# Nanobody substitutions against an antibiotic biosynthesis monooxygenase

Target, antibiotic biosynthesis monooxygenase from Pseudomonadota: MSAALKRPRRPRHPETDPEGGTMLGIIATLTIKPGTNAAFEETMGKLAAAVRAGEPGNKLYALHKTDDANVYVMLERYDDQAALDAHRASPHFKDLGRKLGDYLAARPQVQVMQEV

Starting nanobody, numbered sequentially: QVQLVESGGGLVQAGGSLRLACIASGRTSGLFAMAWFRQAPGKEREFVAAIFWLDGETYYGESVKGRFTISRDNAKNTVYLQMNRLKPEDTAVYFCAATDVVTYIVTQPSDFDFWGQGTQVTVSS

Predicted starting complex, target first:
Amino acid sequence: MSAALKRPRRPRHPETDPEGGTMLGIIATLTIKPGTNAAFEETMGKLAAAVRAGEPGNKLYALHKTDDANVYVMLERYDDQAALDAHRASPHFKDLGRKLGDYLAARPQVQVMQEV
Amino acid sequence: QVQLVESGGGLVQAGGSLRLACIASGRTSGLFAMAWFRQAPGKEREFVAAIFWLDGETYYGESVKGRFTISRDNAKNTVYLQMNRLKPEDTAVYFCAATDVVTYIVTQPSDFDFWGQGTQVTVSS
């Protein structure tokens, strides 16, 4: 499925690889509305706790500040595509992802990567 | 809760055009993306097109790219699908879908929690 997570700008995965053993890494850049930092961080903290408690296939889910006070980076790792799919379908992702819409100034910019 | 109502479906000759509309109502202030899917008899729902609310970026399925255009009217909470150069294989029920969940991928039915009842498009020779 060479286009499974592909945006028009890049390929993602070999089509014939049976499940593989290759972990996925994610860099997500989140730009927030000025002044919403505390509420955003609180919501992301709840999300991270829910991921840790309910997603055995996730191996990293950590929010980071950057030099720009309105820009954060989320670093994530998943055992495989099925683990990532489970994350995106989870009730905690959907519930807390709805709250995130109140804080974001831009669409998340996301890079999905395969570990070598 | 978000309610979605599609309109504009019908019978059209091959090579023709049709414009679908989807009006969102209810708690629409948190919408993140809206999309069109279609389902032909005996097939799974197929992604057609999506539009993101924050930046207006659009995405298209390979089978419709270059022929269909998704657009929105922010003031009316309405999304349109302009379908040009229609082919018999475009015959399907077309569903409007929406999500209020922040995400970067909106091409799978499971990415959407709100769905319309669908509108039939039939393309004849």

All structures and binding effects here are computed predictions, not measurements.

## The CDR2 and CDR3 loops

What would you expect the binder substitutions Phe52Val/Val101Thr to do to binding?

Result: Probably weaken it greatly against the baseline, the best design so far. Binder Phe52 rests on target Arg107, and Val101 on the helix at target Phe93, Lys94, Gly97 and Arg98. The mutant cannot be placed reliably; losing the ring or adding polarity could be responsible.

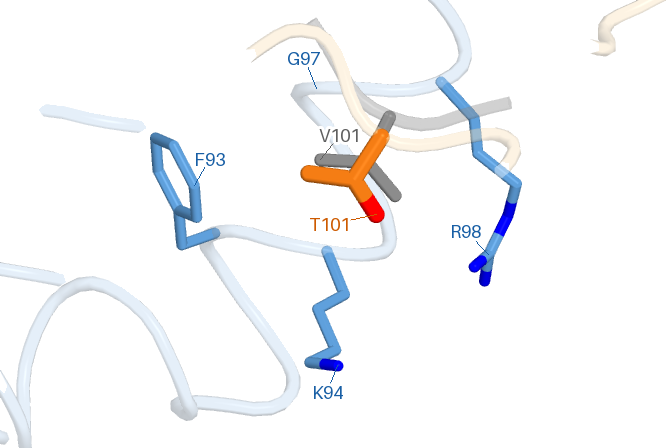
Val101Thr (old side chain gray, new orange) beside target Phe93, Lys94, Gly97 and Arg98 (blue). Only one of the repeated predictions is pictured each time, with dashes for its possible hydrogen bonds; some don't hold up in repeat predictions, and the text doesn't count them.

True or false: does Phe52Gln/Asp113Tyr bind about as well as the baseline?

Result: False; predicted binding is far worse. The binder gives up its ring and Asp113's salt bridges to target Lys94 and Arg98, and no dependable pose remains.

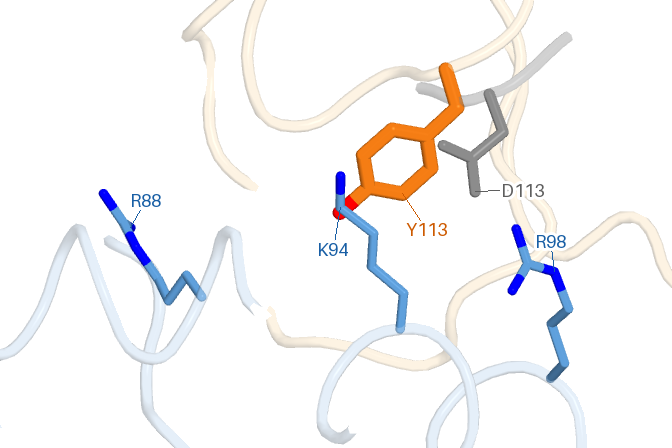
Asp113Tyr with target Arg88, Lys94 and Arg98.

Will Asp55Tyr/Glu57Leu let the binder engage more strongly?

Result: No, far less strongly in the model, with no trustworthy pose. Both acids form salt bridges with target Arg107, so removing them together plausibly leaves its charge unpartnered.

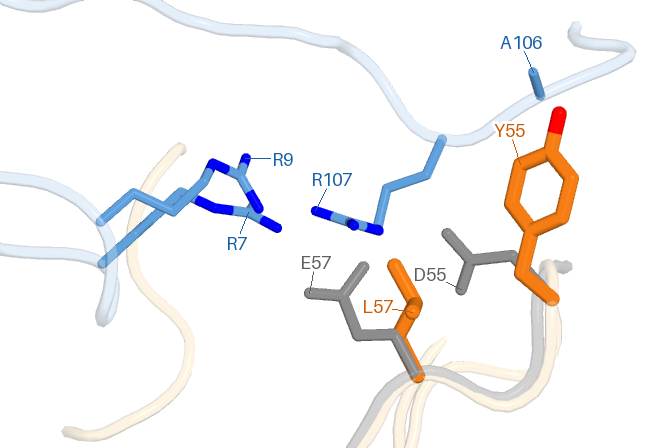
Asp55Tyr/Glu57Leu, overlaid on the baseline pose, near target Ala106 and Arg107.

What should Val101Trp/Val102Tyr do to binding?

Result: Probably weaken it. Binder Val102 makes a backbone-to-backbone hydrogen bond with target Gly97 and nestles against target Leu100, Leu104 and Pro108. Two large rings may not fit where the valines do, though the mutant's pose is uncertain.

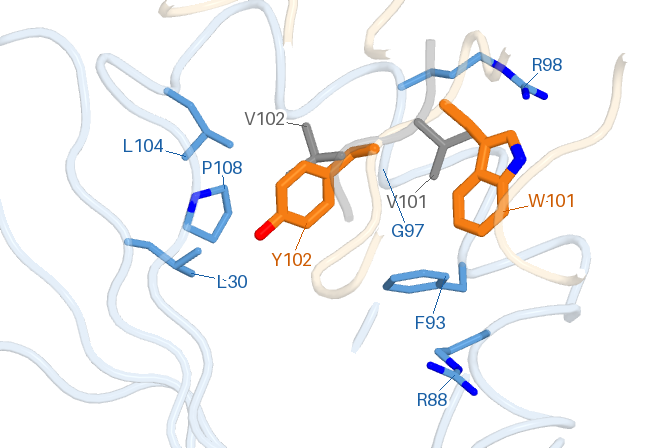
Val101Trp/Val102Tyr with target Phe93, Gly97, Arg98, Leu104 and Pro108.

Is it true that Val101Ile/Ser110Arg and the baseline bind about equally?

Result: True, as predicted. Binder Ile101 keeps valine's contacts except target Gly97. Arg110 trades a backbone hydrogen bond to target Lys94 for a salt bridge with target Asp85, without net gain.

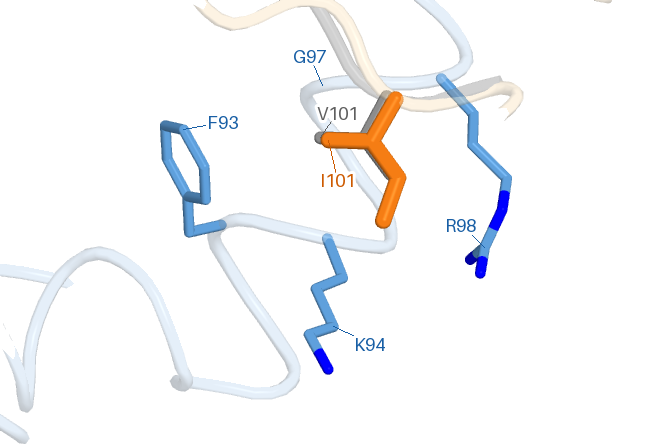
Val101Ile with target Phe93, Lys94, Gly97 and Arg98.

Will Glu57Thr/Asp113Ser strengthen the binder's hold?

Result: No, the expected hold is similar. Binder Thr57 replaces a salt bridge to target Arg107 with a hydrogen bond and packing, while Ser113 only grazes target Arg98. Neither original acid appears essential.

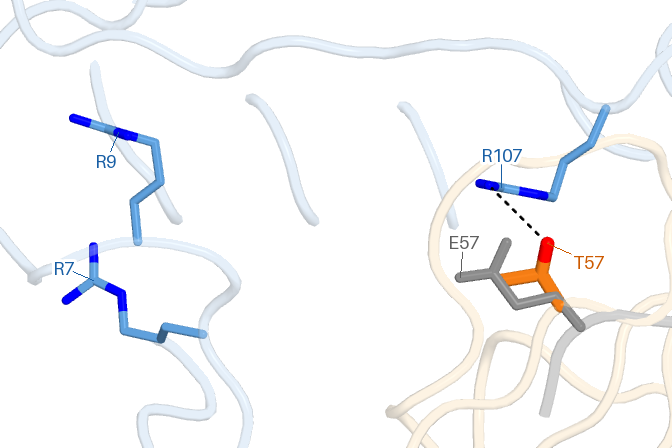
Glu57Thr with target Arg7, Arg9 and Arg107.

What effect would you expect from Glu57Asp/Tyr104His?

Result: Probably none to speak of. The shorter acid still pairs with target Arg107. Binder Tyr104 lies on target Val110 and Val112, whereas histidine reaches only Val110, suggesting the second contact is dispensable.

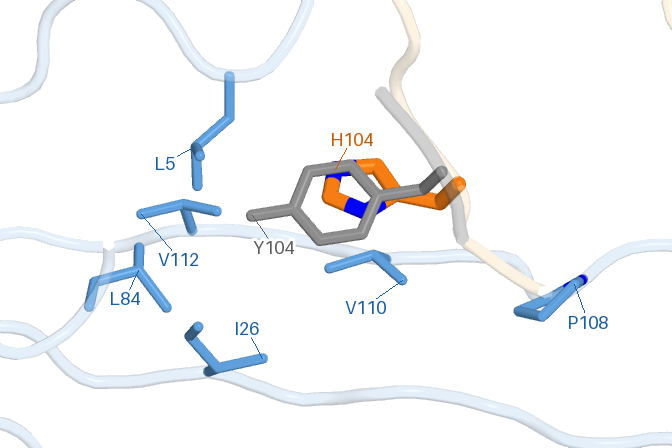
Tyr104His with target Pro108, Val110 and Val112.

True or false: does Val101Ile alone leave binding about equal?

Result: True, in the model. Isoleucine touches target Lys94 and Arg98 but loses Phe93 and Gly97. Another branched hydrocarbon seems tolerable against those long side chains, but the baseline stays the starting sequence.

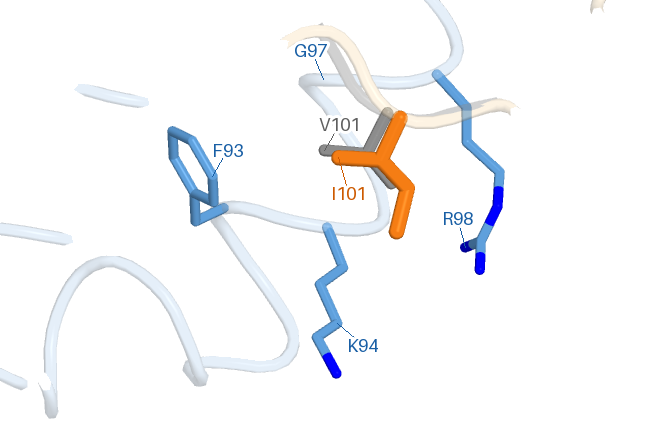
Val101Ile alone, with target Phe93, Lys94, Gly97 and Arg98.

## CDR1 and the neighbouring loops

Will Gly30Lys/Asp100Tyr make the binder engage more strongly?

Result: Yes, predicted binding improves, and this becomes the baseline. In CDR1, Gly30 has no lasting contact, whereas lysine forms a salt bridge with target Asp102. Binder Tyr100 gives up aspartate's salt bridge to target Arg98 but still lies against it, as aromatic rings often do with arginine. Either substitution could supply the gain.

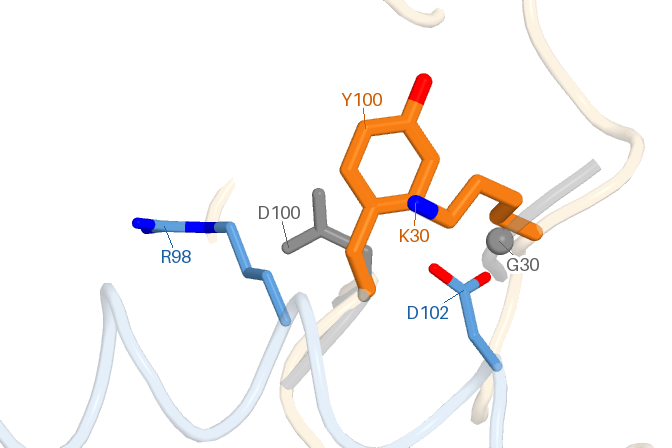
Gly30Lys/Asp100Tyr with target Arg98 and Asp102.

What would you expect of Phe52Glu/Val101Gln?

Result: Probably much weaker binding, with no reliable pose. Polar side chains replace nonpolar ones against target Arg107 and against the helix. Offering that arginine another acid does not rescue the pair.

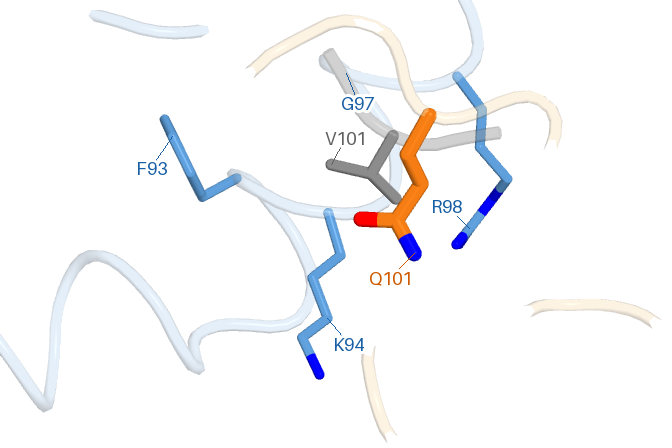
Val101Gln with target Phe93, Lys94, Gly97 and Arg98.

Is it true that Phe52Gly/Tyr104Asp binds about like the baseline?

Result: False; modelled binding is worse. Binder Gly52 loses touch with target Arg107. Asp104 drops target Val112 but keeps Val110, gaining a salt bridge to target Arg88 and a hydrogen bond to target Ser2. The lost packing may outweigh these additions.

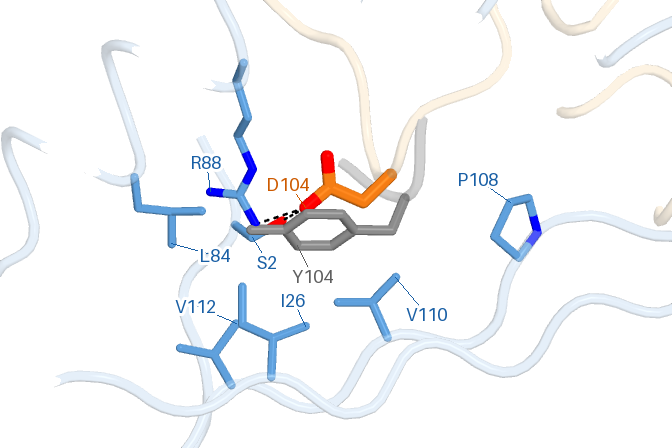
Tyr104Asp with target Ser2, Arg88, Val110 and Val112.

Will Glu57Asp/Ser110Gly tighten binding?

Result: No, predicted strength is about the same. Binder Glu57 merely leans on target Arg107 in this baseline, and aspartate adds a salt bridge without evident benefit. Gly110 keeps the hydrogen bond to target Lys94, which uses the binder's backbone and needs no side chain.

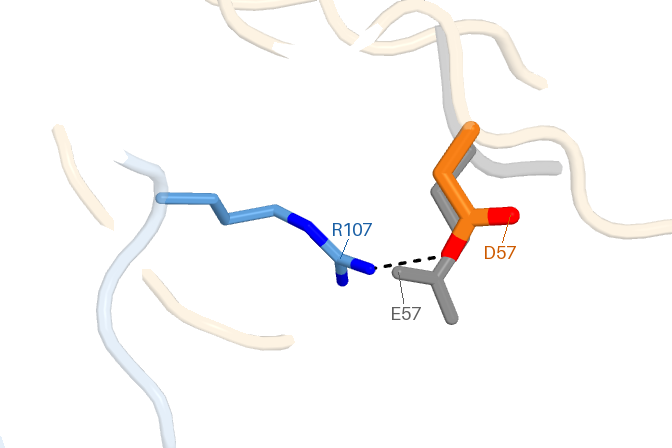
Glu57Asp with target Arg107.

What should Gln108Asn do to binding?

Result: Probably nothing. Neither amide at this CDR3 position touches the target consistently, so shortening it has little to disturb.

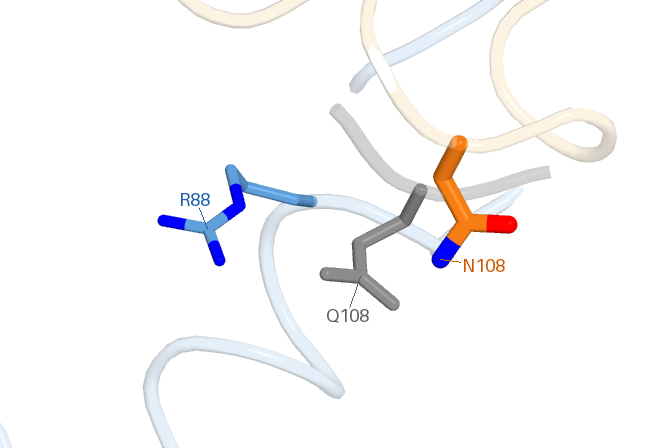
Gln108Asn with target Arg88.

True or false: are Phe52Gly/Val102Trp and the baseline about equal binders?

Result: False; the mutant is predicted to bind worse. Gly52 again loses target Arg107. Binder Trp102 keeps the backbone bond and both leucine contacts, and spreads onto target Gly101, Ala106 and Arg107. However, both it and binder Phe32 lose target Pro108, so its bulk may disturb the fit.

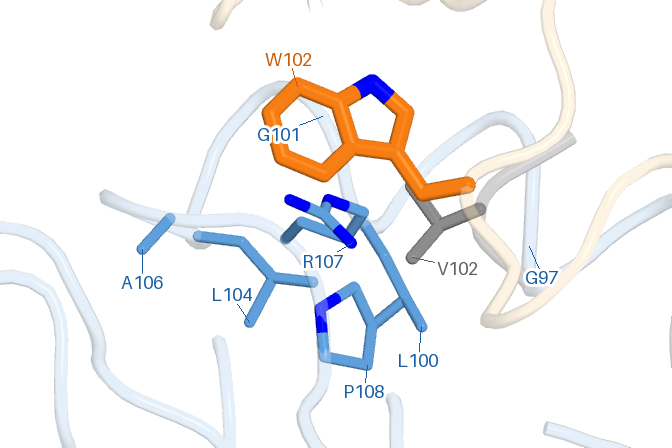
Val102Trp with target Gly97, Leu100, Leu104, Arg107 and Pro108.

## Binder position 59 and the middle of CDR3

Will Tyr59Arg/Ile105Val let the binder engage more strongly?

Result: Yes, by prediction, and it becomes the baseline. Binder Tyr59 only brushes target Arg107, and arginine puts a like charge nearby. Val105 touches target Arg88 just as isoleucine does, while binder Phe32 loses Arg107. These contacts do not explain the gain.

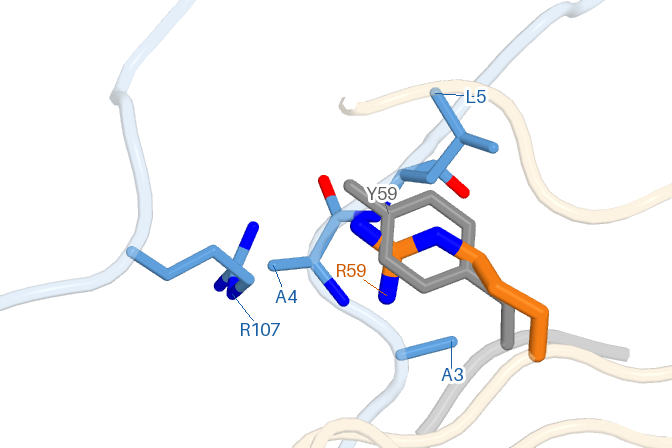
Tyr59Arg with target Ala3, Ala4, Leu5 and Arg107.

What would you expect from Tyr104Asp alone?

Result: Probably stronger binding, so it is carried forward. A hydrogen bond to target Arg88 becomes a salt bridge, and target Val110 stays in contact while Val112 is released. Charge pairing seems worth more than the ring here. This also points to Phe52Gly as the liability in their earlier pairing, although the baseline has since changed.

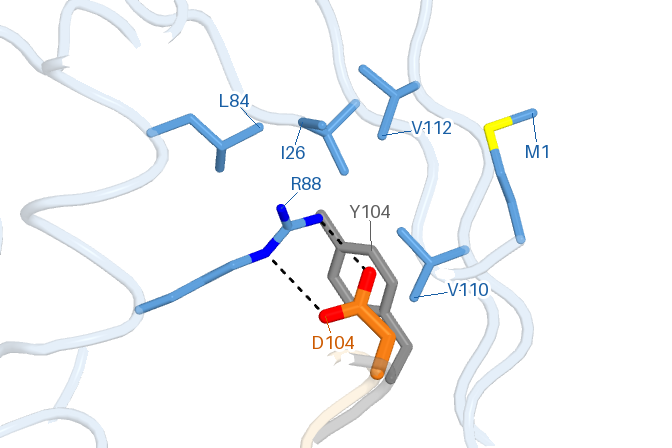
Tyr104Asp with target Arg88, Val110 and Val112.

Is it true that Arg59Asp/Val102Asn binds about as well as the baseline?

Result: False; computed binding is far worse. Binder Asp59 removes the like charge but makes no stable contact. Asn102 adds a hydrogen bond to target Gly97's backbone yet loses target Pro108, and binder Asp55 and Glu57 stop packing against target Arg107. An amide may suit the leucine patch poorly, but the two effects cannot be separated.

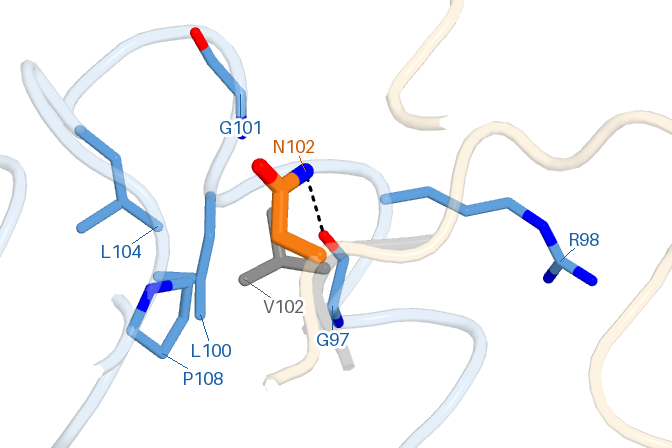
Val102Asn with target Gly97, Leu100, Leu104 and Pro108.

## What the target wants

The best design carries Gly30Lys/Tyr59Arg/Asp100Tyr/Tyr104Asp/Ile105Val. It is predicted to bind far better than the start, with a moderately confident interface.

Final nanobody: QVQLVESGGGLVQAGGSLRLACIASGRTSKLFAMAWFRQAPGKEREFVAAIFWLDGETRYGESVKGRFTISRDNAKNTVYLQMNRLKPEDTAVYFCAATYVVTDVVTQPSDFDFWGQGTQVTVSS

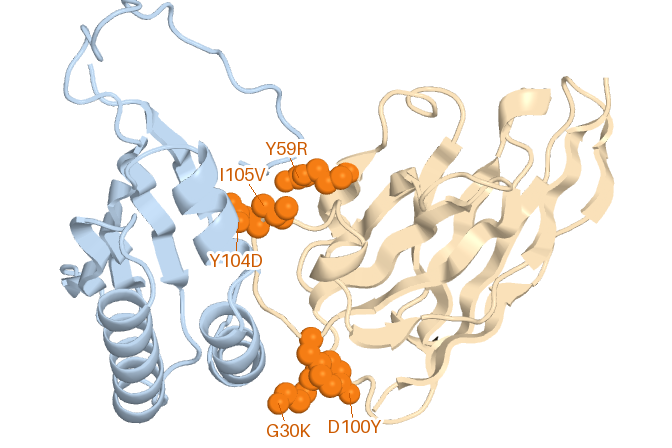
The final complex, target pale blue and binder pale orange, with substituted side chains as orange spheres.

The predictions favor compact, nonpolar side chains at the centre of CDR3: valine or isoleucine at binder position 101 against the target's helix, and valine at 102, bonded through its backbone to target Gly97 and touching target Leu100, Leu104 and Pro108. Around target Arg107, they favor keeping binder Phe52 and the acid at 55. Binder Asp104, facing target Arg88, is the one gain traced to a single substitution.

Binder Lys30 opposite target Asp102 and Tyr100 against target Arg98 are favored as a pair, as are binder Arg59 and Val105. Binder positions 57, 108, 110 and 113 tolerate some change, and extra salt bridges do not always help.

The predictions argue against replacing Phe52, removing both CDR2 acids together, or putting bulky or polar residues at binder positions 101 and 102, though each warning rests on double mutants.